The target is an HTH arsR-type domain-containing protein from Bacteria, and the sequence shown may be one domain of it. ArsR-family proteins are typically DNA-binding transcription regulators. The binder is an antibody Fv, with a heavy chain (HC) and a light chain (LC). Every structure and every outcome here is computed, not measured, so read each effect on binding as a model's prediction.

Target sequence: MADFKKTDFIKVSNCLKAIAHPIRIQIIEHLRKKEMNVTELIKATKVKQANLSQHLSQLRGKEIVNTRKEGNIVFYSLKKHEVTEIIDLMRKYVCKSK

Starting Fv, HC then LC: VH: QVQLQESGPGLVKPSQTLSLTCTVSAYDDSGIDYWNWIRQHPGKGLEWIGYISYFEYINYNPSLKSRVTISRDTSKNQFSLKLSSVTAADTAVYYCARGGLLRRIDSWGQGTTLTVSS VL: DIQMTQSPSSLSASVGDRVTITCRASQNIDNYLAWYQQKPGKVPKPLIYSASNLQSGVPSRFSGSGSGTDFTLTISSLQPEDVATYFCHQYSGYTHTFGAGTKLELK

Predicted complex (target, then binder):
Amino acid sequence: MADFKKTDFIKVSNCLKAIAHPIRIQIIEHLRKKEMNVTELIKATKVKQANLSQHLSQLRGKEIVNTRKEGNIVFYSLKKHEVTEIIDLMRKYVCKSK
Amino acid sequence: QVQLQESGPGLVKPSQTLSLTCTVSAYDDSGIDYWNWIRQHPGKGLEWIGYISYFEYINYNPSLKSRVTISRDTSKNQFSLKLSSVTAADTAVYYCARGGLLRRIDSWGQGTTLTVSS
Amino acid sequence: DIQMTQSPSSLSASVGDRVTITCRASQNIDNYLAWYQQKPGKVPKPLIYSASNLQSGVPSRFSGSGSGTDFTLTISSLQPEDVATYFCHQYSGYTHTFGAGTKLELK
Repeated sequence: MADFKKTDFIKVSNCLKAIAHPIRIQIIEHLRKKEMNVTELIKATKVKQANLSQHLSQLRGKEIVNTRKEGNIVFYSLKKHEVTEIIDLMRKYVCKSK
Repeated sequence: QVQLQESGPGLVKPSQTLSLTCTVSAYDDSGIDYWNWIRQHPGKGLEWIGYISYFEYINYNPSLKSRVTISRDTSKNQFSLKLSSVTAADTAVYYCARGGLLRRIDSWGQGTTLTVSS
Repeated sequence: DIQMTQSPSSLSASVGDRVTITCRASQNIDNYLAWYQQKPGKVPKPLIYSASNLQSGVPSRFSGSGSGTDFTLTISSLQPEDVATYFCHQYSGYTHTFGAGTKLELK
């Protein structure tokens, strides 16, 4: 097993924190299906634009999502699809009732 | 070891809907799985059709998306492919396959030949 | 959609030869690339995942390299049982794409 350096503990912790929010999990769960623009994400999550933009910025800052522009419209997509497997494993094994 | 077995009609007429079923046995439910359909045209390479995941997330090959439906019946350990409006170009060996971690395909069924002919 | 261009389409080599097969992706797929071996009448068998990681049980004469758009499968010393068709497979993003295959024959 490779040694875990102190900077690795911090790096892994910060990546986990980036997805550790109900709204950010909802965003990831919608984006795992398809690329979506901000209007579609507002409708899907029922989160107001200002609040949604803060969460999208956090996901983008950790390179969990990508953006592309089509005219004036910004589309979001998953960059790190691995995060969906982390969420699924938590749902299946860790976060059971009781 | 997980085993996958395709079943279906073998022959389908043009414009009809092909329907295939994959039965999964000896499954060790220890991960997050992606249940794939993949086809191989005669003497040619592999074409991914789509998958359905453990929690029923679906992705399709964009070139087939308008004609394909993949579904799952967990009570029977089965997942299915429907491909509508078939033509001779849909003649192929159809495989079901398990995708494991990071959607890597690690187990394949034996394949079933489907011929589209008048 | 991500297209995979695999070359050569076929090749012949002798036992003991070093064999190289390449795949090129139409866009950056990082290291989300796998290699498969398919013998006649058989289903594909995984060889390499994440571009360079050898699948368990696969002989060490097989290796993979590359990242981004250009990838290589190498057989360091060809054995008779390596006669097969080899496919690359990208699993980046939302879709999967296979290369057209390389048919490897023994001289």

Residues are numbered sequentially along each chain. The site is mostly helical and strongly charged. Target E29, E82, E85 and D88 supply acid, while R32, K33, R91 and K92 supply base, with K79, H81, L89 and Y93 among them. In the starting model, HC D29 forms a salt bridge with target K92, HC F55 lies against D88, R91 and K92, and HC Y57 bonds to E29. LC Y32 meets E82, and LC Y94 spreads over several residues, including R32 and H81.

Q: HC G100 sits in CDR-H3 near target E85, and LC S92 sits in CDR-L3 with no steady contact. What does the mutant HC G100I / LC S92R do?

A: It outperforms the starting design in silico and becomes the parent sequence. I100 finds no steady contact, whereas the R92 side chain hydrogen-bonds to the backbone of target K79. A long, polar arginine can plausibly reach where serine cannot, though the two replacements are not tested apart.

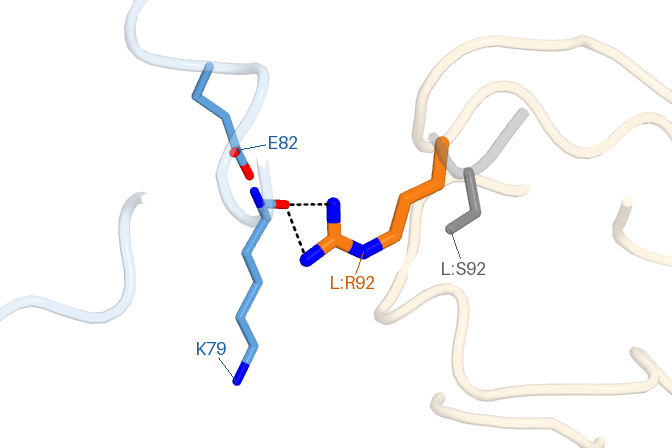
LC S92R near target K79 and E82, with the old side chain in gray, the new one in orange and the target in blue. The close-ups each come from a single predicted structure, whose polar contacts are dashed; the discussion ignores those that don't recur across predictions.

Q: Now three heavy-chain replacements: G31D / F55Q / N59A. G31 bonds through its backbone to target K92 and Y93, F55 covers D88, R91 and K92, and N59 only grazes R32 and K33. What follows?

A: This mutant is predicted to weaken binding severely, so the parent sequence stays. The model cannot place it reliably, which leaves its new contacts unreadable. One likely cost is the aromatic surface lost at F55, but three replacements share the blame.

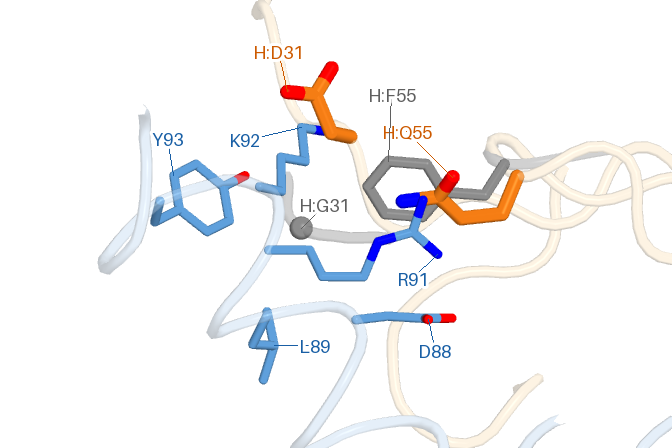
HC G31D and F55Q, laid onto the earlier design's pose, beside target D88, L89, R91, K92 and Y93.

Q: What if HC L101H, LC Y94Q and LC T95R arrive together? L101 has only a slight contact with target E85, Y94 has broad contacts, and T95 has none that is steady.

A: The mutant is expected to enhance affinity, and it becomes the parent sequence. Yet Q94 trades Y94's wide contact for a single hydrogen bond to target H81, H101 still has only a slight contact with E85, and R95 touches nothing steadily. The contacts do not explain the gain.

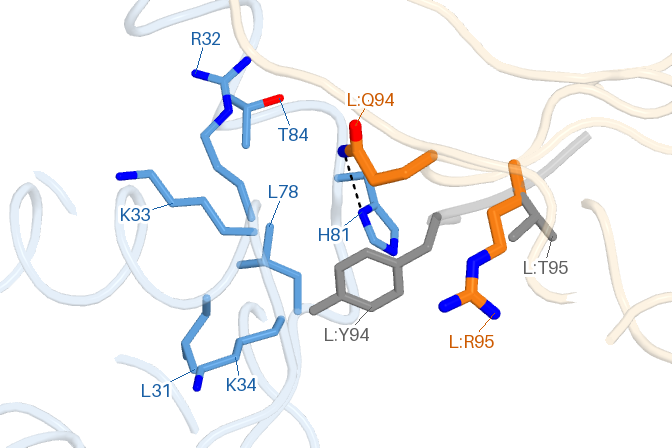
LC Y94Q and T95R near target residues including R32, K33, L78 and H81.

Q: Consider HC G31A / Y57F. The first adds one methyl group; the second removes a hydroxyl from a tyrosine that bonds to target E29 and R91 and rests on R32 and K33. Does the site notice?

A: The mutant underperforms the parent sequence in silico, and neither replacement is kept. A31 retains its backbone bonds to K92 and Y93. F57 still covers R32 and K33 but loses both hydrogen bonds, probably because phenylalanine has no hydroxyl to offer. The added methyl may also contribute.

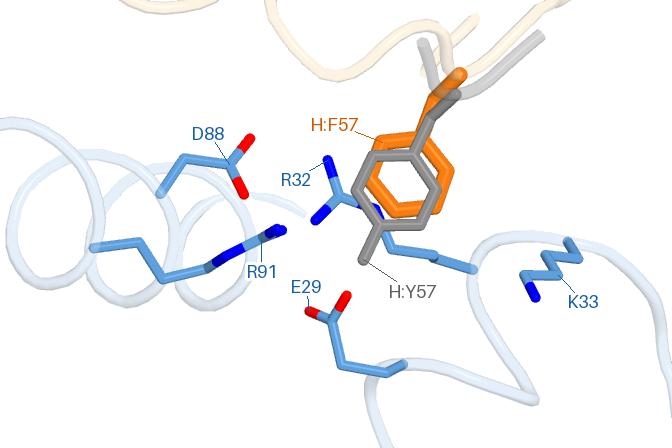
HC Y57F near target E29, R32, K33, D88 and R91.

Q: HC H101L / LC R92S restores the starting residues at two positions. In the parent sequence, R92 bonds to the backbone of target K79 and forms a salt bridge with E82. What does reverting do?

A: It is expected to hurt badly, and the parent sequence is retained. S92 loses both polar links and only brushes H81. L101 gains contact with E85 and L89, and HC R103 gains a salt bridge with E85, but these do not rescue the mutant. Serine is probably too short to replace arginine's reach, though H101L may matter too.

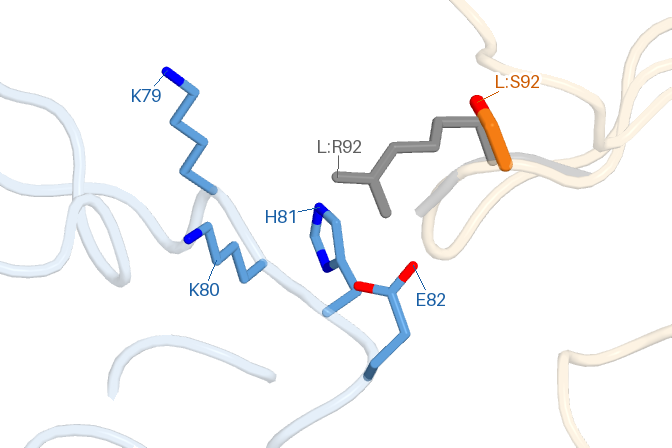
LC R92S near target K79, K80, H81 and E82.

Q: Next, HC Y27L / Y57I / R103K. Y27 lies near target K92, Y57 holds E29 and R91, and R103 sits loosely by H81, T84 and E85. What is the result?

A: The mutant is predicted to weaken binding by a wide margin, and the parent sequence remains. No dependable placement emerges, so the new contacts cannot be read. Isoleucine offers neither Y57's ring nor its hydroxyl, a plausible cost that cannot be separated from the other two changes.

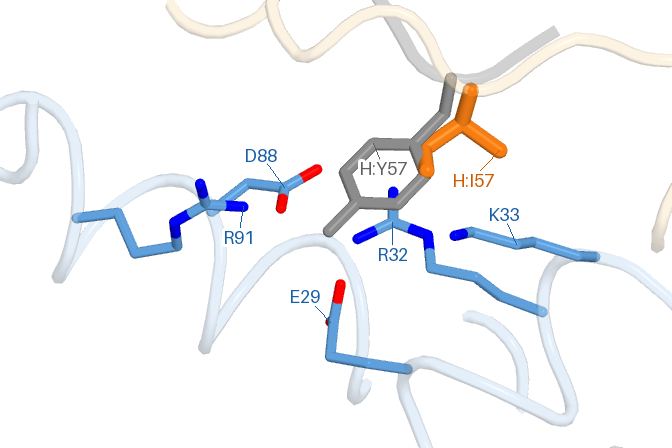
HC Y57I near target E29, R32, K33, D88 and R91.

Q: HC F55M keeps a greasy side chain but drops the ring, while LC Y32R swaps a tyrosine that bonds to target E82 for a positive charge. How does the pair fare?

A: It falls far below the parent sequence in predicted binding and is not carried forward. Its pose is unreliable as well. Methionine is hydrophobic but not aromatic, so the lost ring against R91 and K92 may matter, although Y32R could share responsibility.

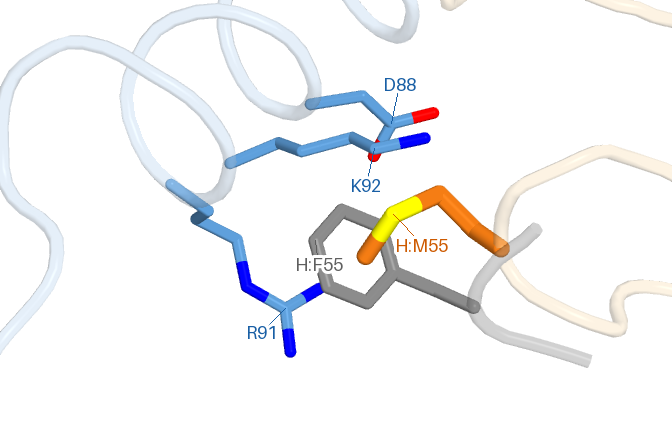
HC F55M near target D88, R91 and K92.

Q: Suppose HC F55Q is paired with LC G93F, which puts a large ring where glycine only skims target H81. What then?

A: The mutant is expected to reduce affinity greatly, leaving the parent sequence in place. The model again settles on no trustworthy pose. Glutamine is polar and lacks a ring, a poor stand-in for F55, while F93 adds bulk that may not fit. The result does not say which matters more.

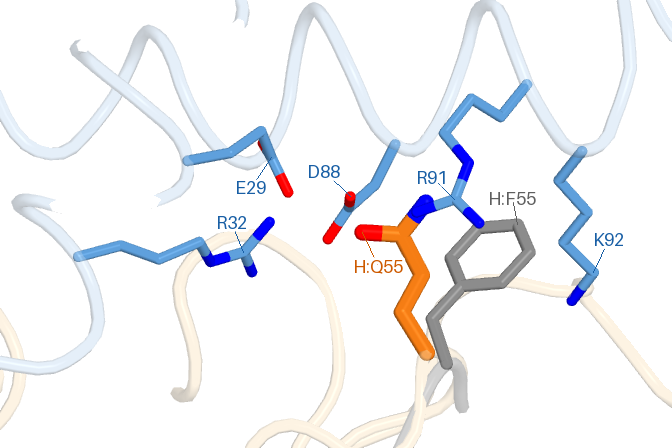
HC F55Q, laid onto the earlier design's pose, near target E29, R32, D88, R91 and K92.

Q: HC N59W / LC R92Y introduces two aromatics, one near target R32 and one near K79 and E82. Where does this land?

A: It performs about level with the parent sequence in silico, so nothing is carried forward. W59 gains a side-chain bond to the backbone of R32 and covers R32 and K33. Y92 keeps the bond to K79's backbone and touches H81, but gives up the salt bridge with E82. Gains and losses may roughly cancel.

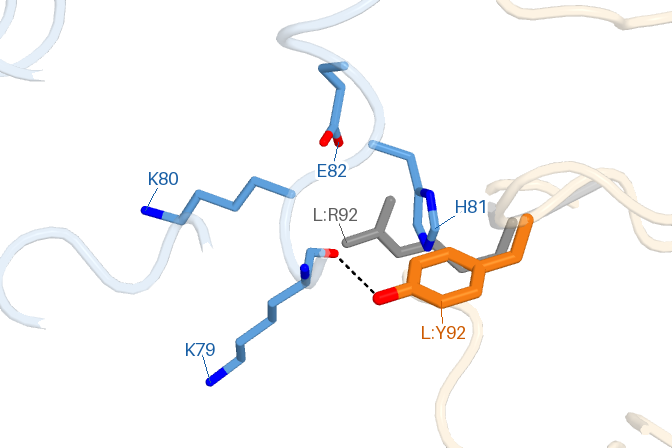
LC R92Y near target K79, K80, H81 and E82.

Q: What if LC R92Y comes instead with LC Q94G, which strips the side chain that bonds to target H81?

A: This mutant is predicted to weaken binding, and the parent sequence stands. Y92 again holds K79's backbone without the salt bridge to E82, while G94 hardly meets H81. Glycine has no side chain to make that bond, a likely part of the loss.

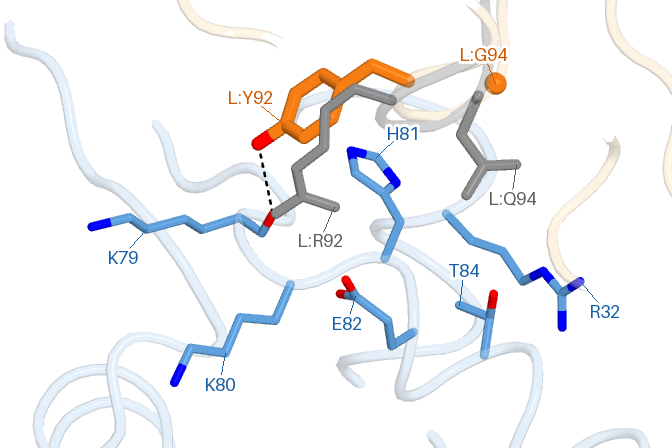
LC R92Y and Q94G near target residues including K79, H81 and E82.

Q: HC G31N / L102I makes two modest-looking changes. L102 touches target E82 and E85 and bonds to E85 through its backbone. Is the site forgiving?

A: The mutant is expected to hurt strongly, and the parent sequence does not change. N31 keeps the backbone bonds to K92 and Y93, but I102 loses both its contact with E82 and its bond to E85. HC D29 also loses Y93, and LC R92 loses K79. Isoleucine's different branching may disturb the loop, but N31 cannot be excluded.

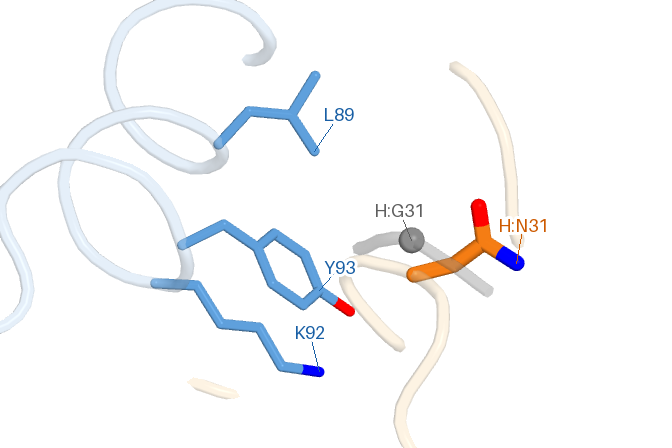
HC G31N near target L89, K92 and Y93.

Q: Now HC D29G / Y54R / Y57F. D29 pairs with target K92 and also meets Y93, Y54 rests on K92, and Y57 bonds to E29 and R91. What happens?

A: The mutant underperforms by a large margin in silico, so the parent sequence is kept. It has no reliable pose. Removing a negative charge and adding a positive one near a lysine is plausibly unfavorable, although Y57F is also in the mix.

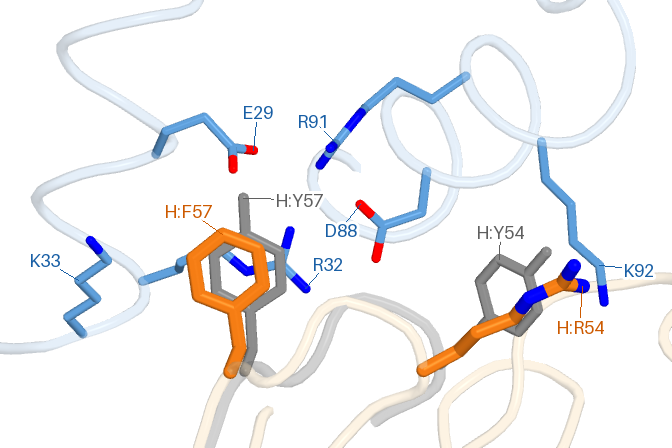
HC Y54R and Y57F, laid onto the earlier design's pose, near target residues including E29, R91 and K92.

Q: HC N59Y / LC R95K puts a tyrosine near target R32 and swaps one positive residue for another where there is no steady contact. Does it matter?

A: It is predicted to strengthen binding and becomes the parent sequence. Y59 bonds through its side chain to R32's backbone and lies against R32, while K95 still touches nothing steadily. HC Y27 also gains a bond to K92. Tyrosine's larger, aromatic side chain probably suits R32 better than asparagine, though R95K travels with it.

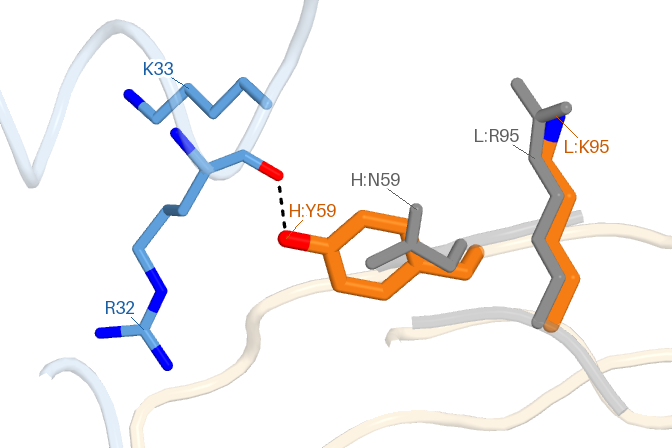
HC N59Y and LC R95K near target R32 and K33.

Q: Take HC Y34A / LC Y32R / LC Q94N. HC Y34 bonds to target E85, LC Y32 to E82, and LC Q94 to H81. Can the interface absorb all three?

A: The mutant is expected to reduce affinity, and the parent sequence holds. A34 loses its steady contact, LC R32 forms a salt bridge with E82, and N94 keeps the bond to H81. HC Y57 also loses its bond to R91. Alanine is too small and nonpolar to replace Y34's bond, which may explain part of the drop.

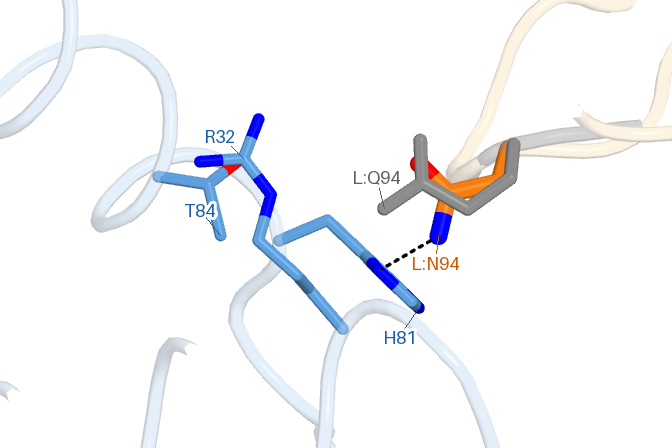
LC Q94N near target R32, H81 and T84.

Q: HC Y59T / LC Q94L shortens one side chain and makes another greasy. What becomes of target R32 and H81?

A: The mutant is predicted to bind less well than the parent sequence, which is retained. T59 has no steady contact with R32 or anything else, and L94 touches H81 without a hydrogen bond. Threonine's small size and leucine's lack of polarity are both plausible causes.

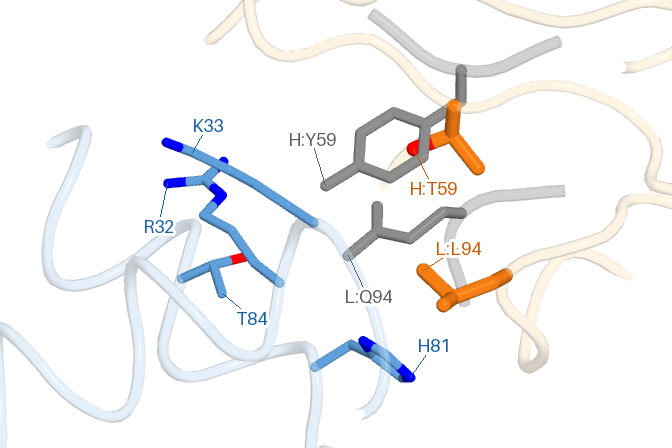
HC Y59T and LC Q94L near target R32, K33, H81 and T84.

Q: Finally, HC F55L / LC G93F offers leucine in place of the ring over target D88, R91 and K92, again with a bulky residue at LC 93. Is leucine enough?

A: This combination is expected to hurt severely, and the parent sequence is unchanged. No reliable pose appears. Leucine is hydrophobic but not aromatic, so the missing ring is a reasonable suspect, with G93F as another.

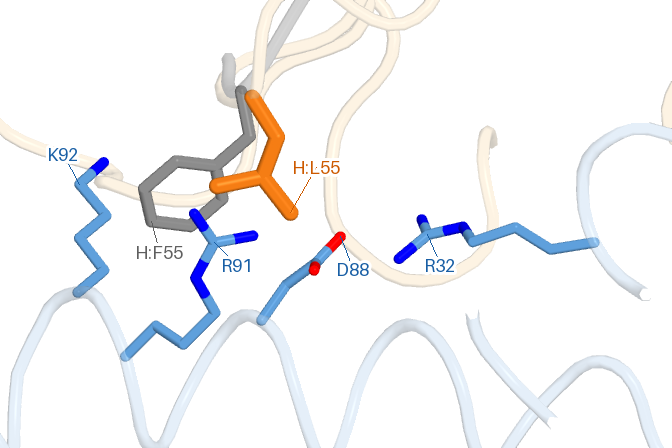
HC F55L, laid onto the earlier design's pose, near target R32, D88, R91 and K92.

The overall best is therefore the HC N59Y / LC R95K mutant, which also carries HC G100I / L101H and LC S92R / Y94Q. It far outperforms the starting design in silico, with moderate confidence in its modelled interface.

Final sequence, HC then LC: VH: QVQLQESGPGLVKPSQTLSLTCTVSAYDDSGIDYWNWIRQHPGKGLEWIGYISYFEYIYYNPSLKSRVTISRDTSKNQFSLKLSSVTAADTAVYYCARGIHLRRIDSWGQGTTLTVSS VL: DIQMTQSPSSLSASVGDRVTITCRASQNIDNYLAWYQQKPGKVPKPLIYSASNLQSGVPSRFSGSGSGTDFTLTISSLQPEDVATYFCHQYRGQKHTFGAGTKLELK

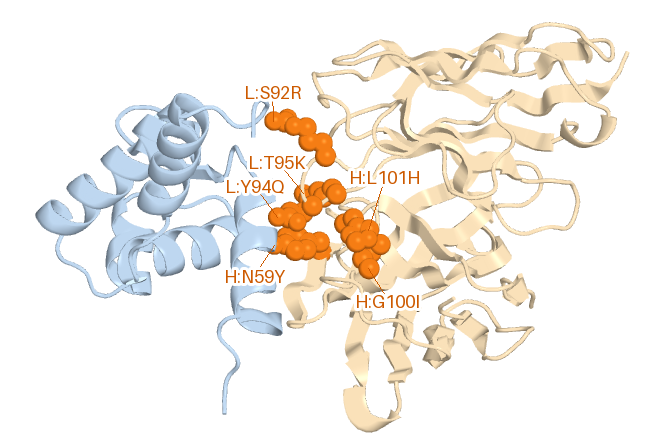
The whole final complex, with the target in pale blue, the binder in pale orange and the side chains changed from the start as orange spheres.

What does this target want from a binder? The predictions favor a heavy chain that answers its charged helices with aromatic rings and well-placed polar groups. At HC 55, keep phenylalanine: glutamine, methionine and leucine all appear in mutants that fall far behind, though never alone. At HC 57, tyrosine offers both a ring and a hydroxyl, and mutants with phenylalanine or isoleucine do worse. At HC 59, tyrosine is favored, tryptophan appears in a mutant that holds level, and the small alanine and threonine appear in losing ones.

Keep an acid at HC 29 to face K92, glycine at HC 31, tyrosine at HC 34 and leucine at HC 102; the evidence for each comes from combined changes. On the light chain, position 92 seems to want a side chain that reaches K79, as arginine and tyrosine do and serine does not. Position 94 favors glutamine, which bonds to H81; glycine and leucine lose that bond, while asparagine keeps it in a mutant that still weakens. Tyrosine at LC 32 is the safer choice opposite E82. Avoid extra positive charge beside K92, and be wary of bulk at LC 93.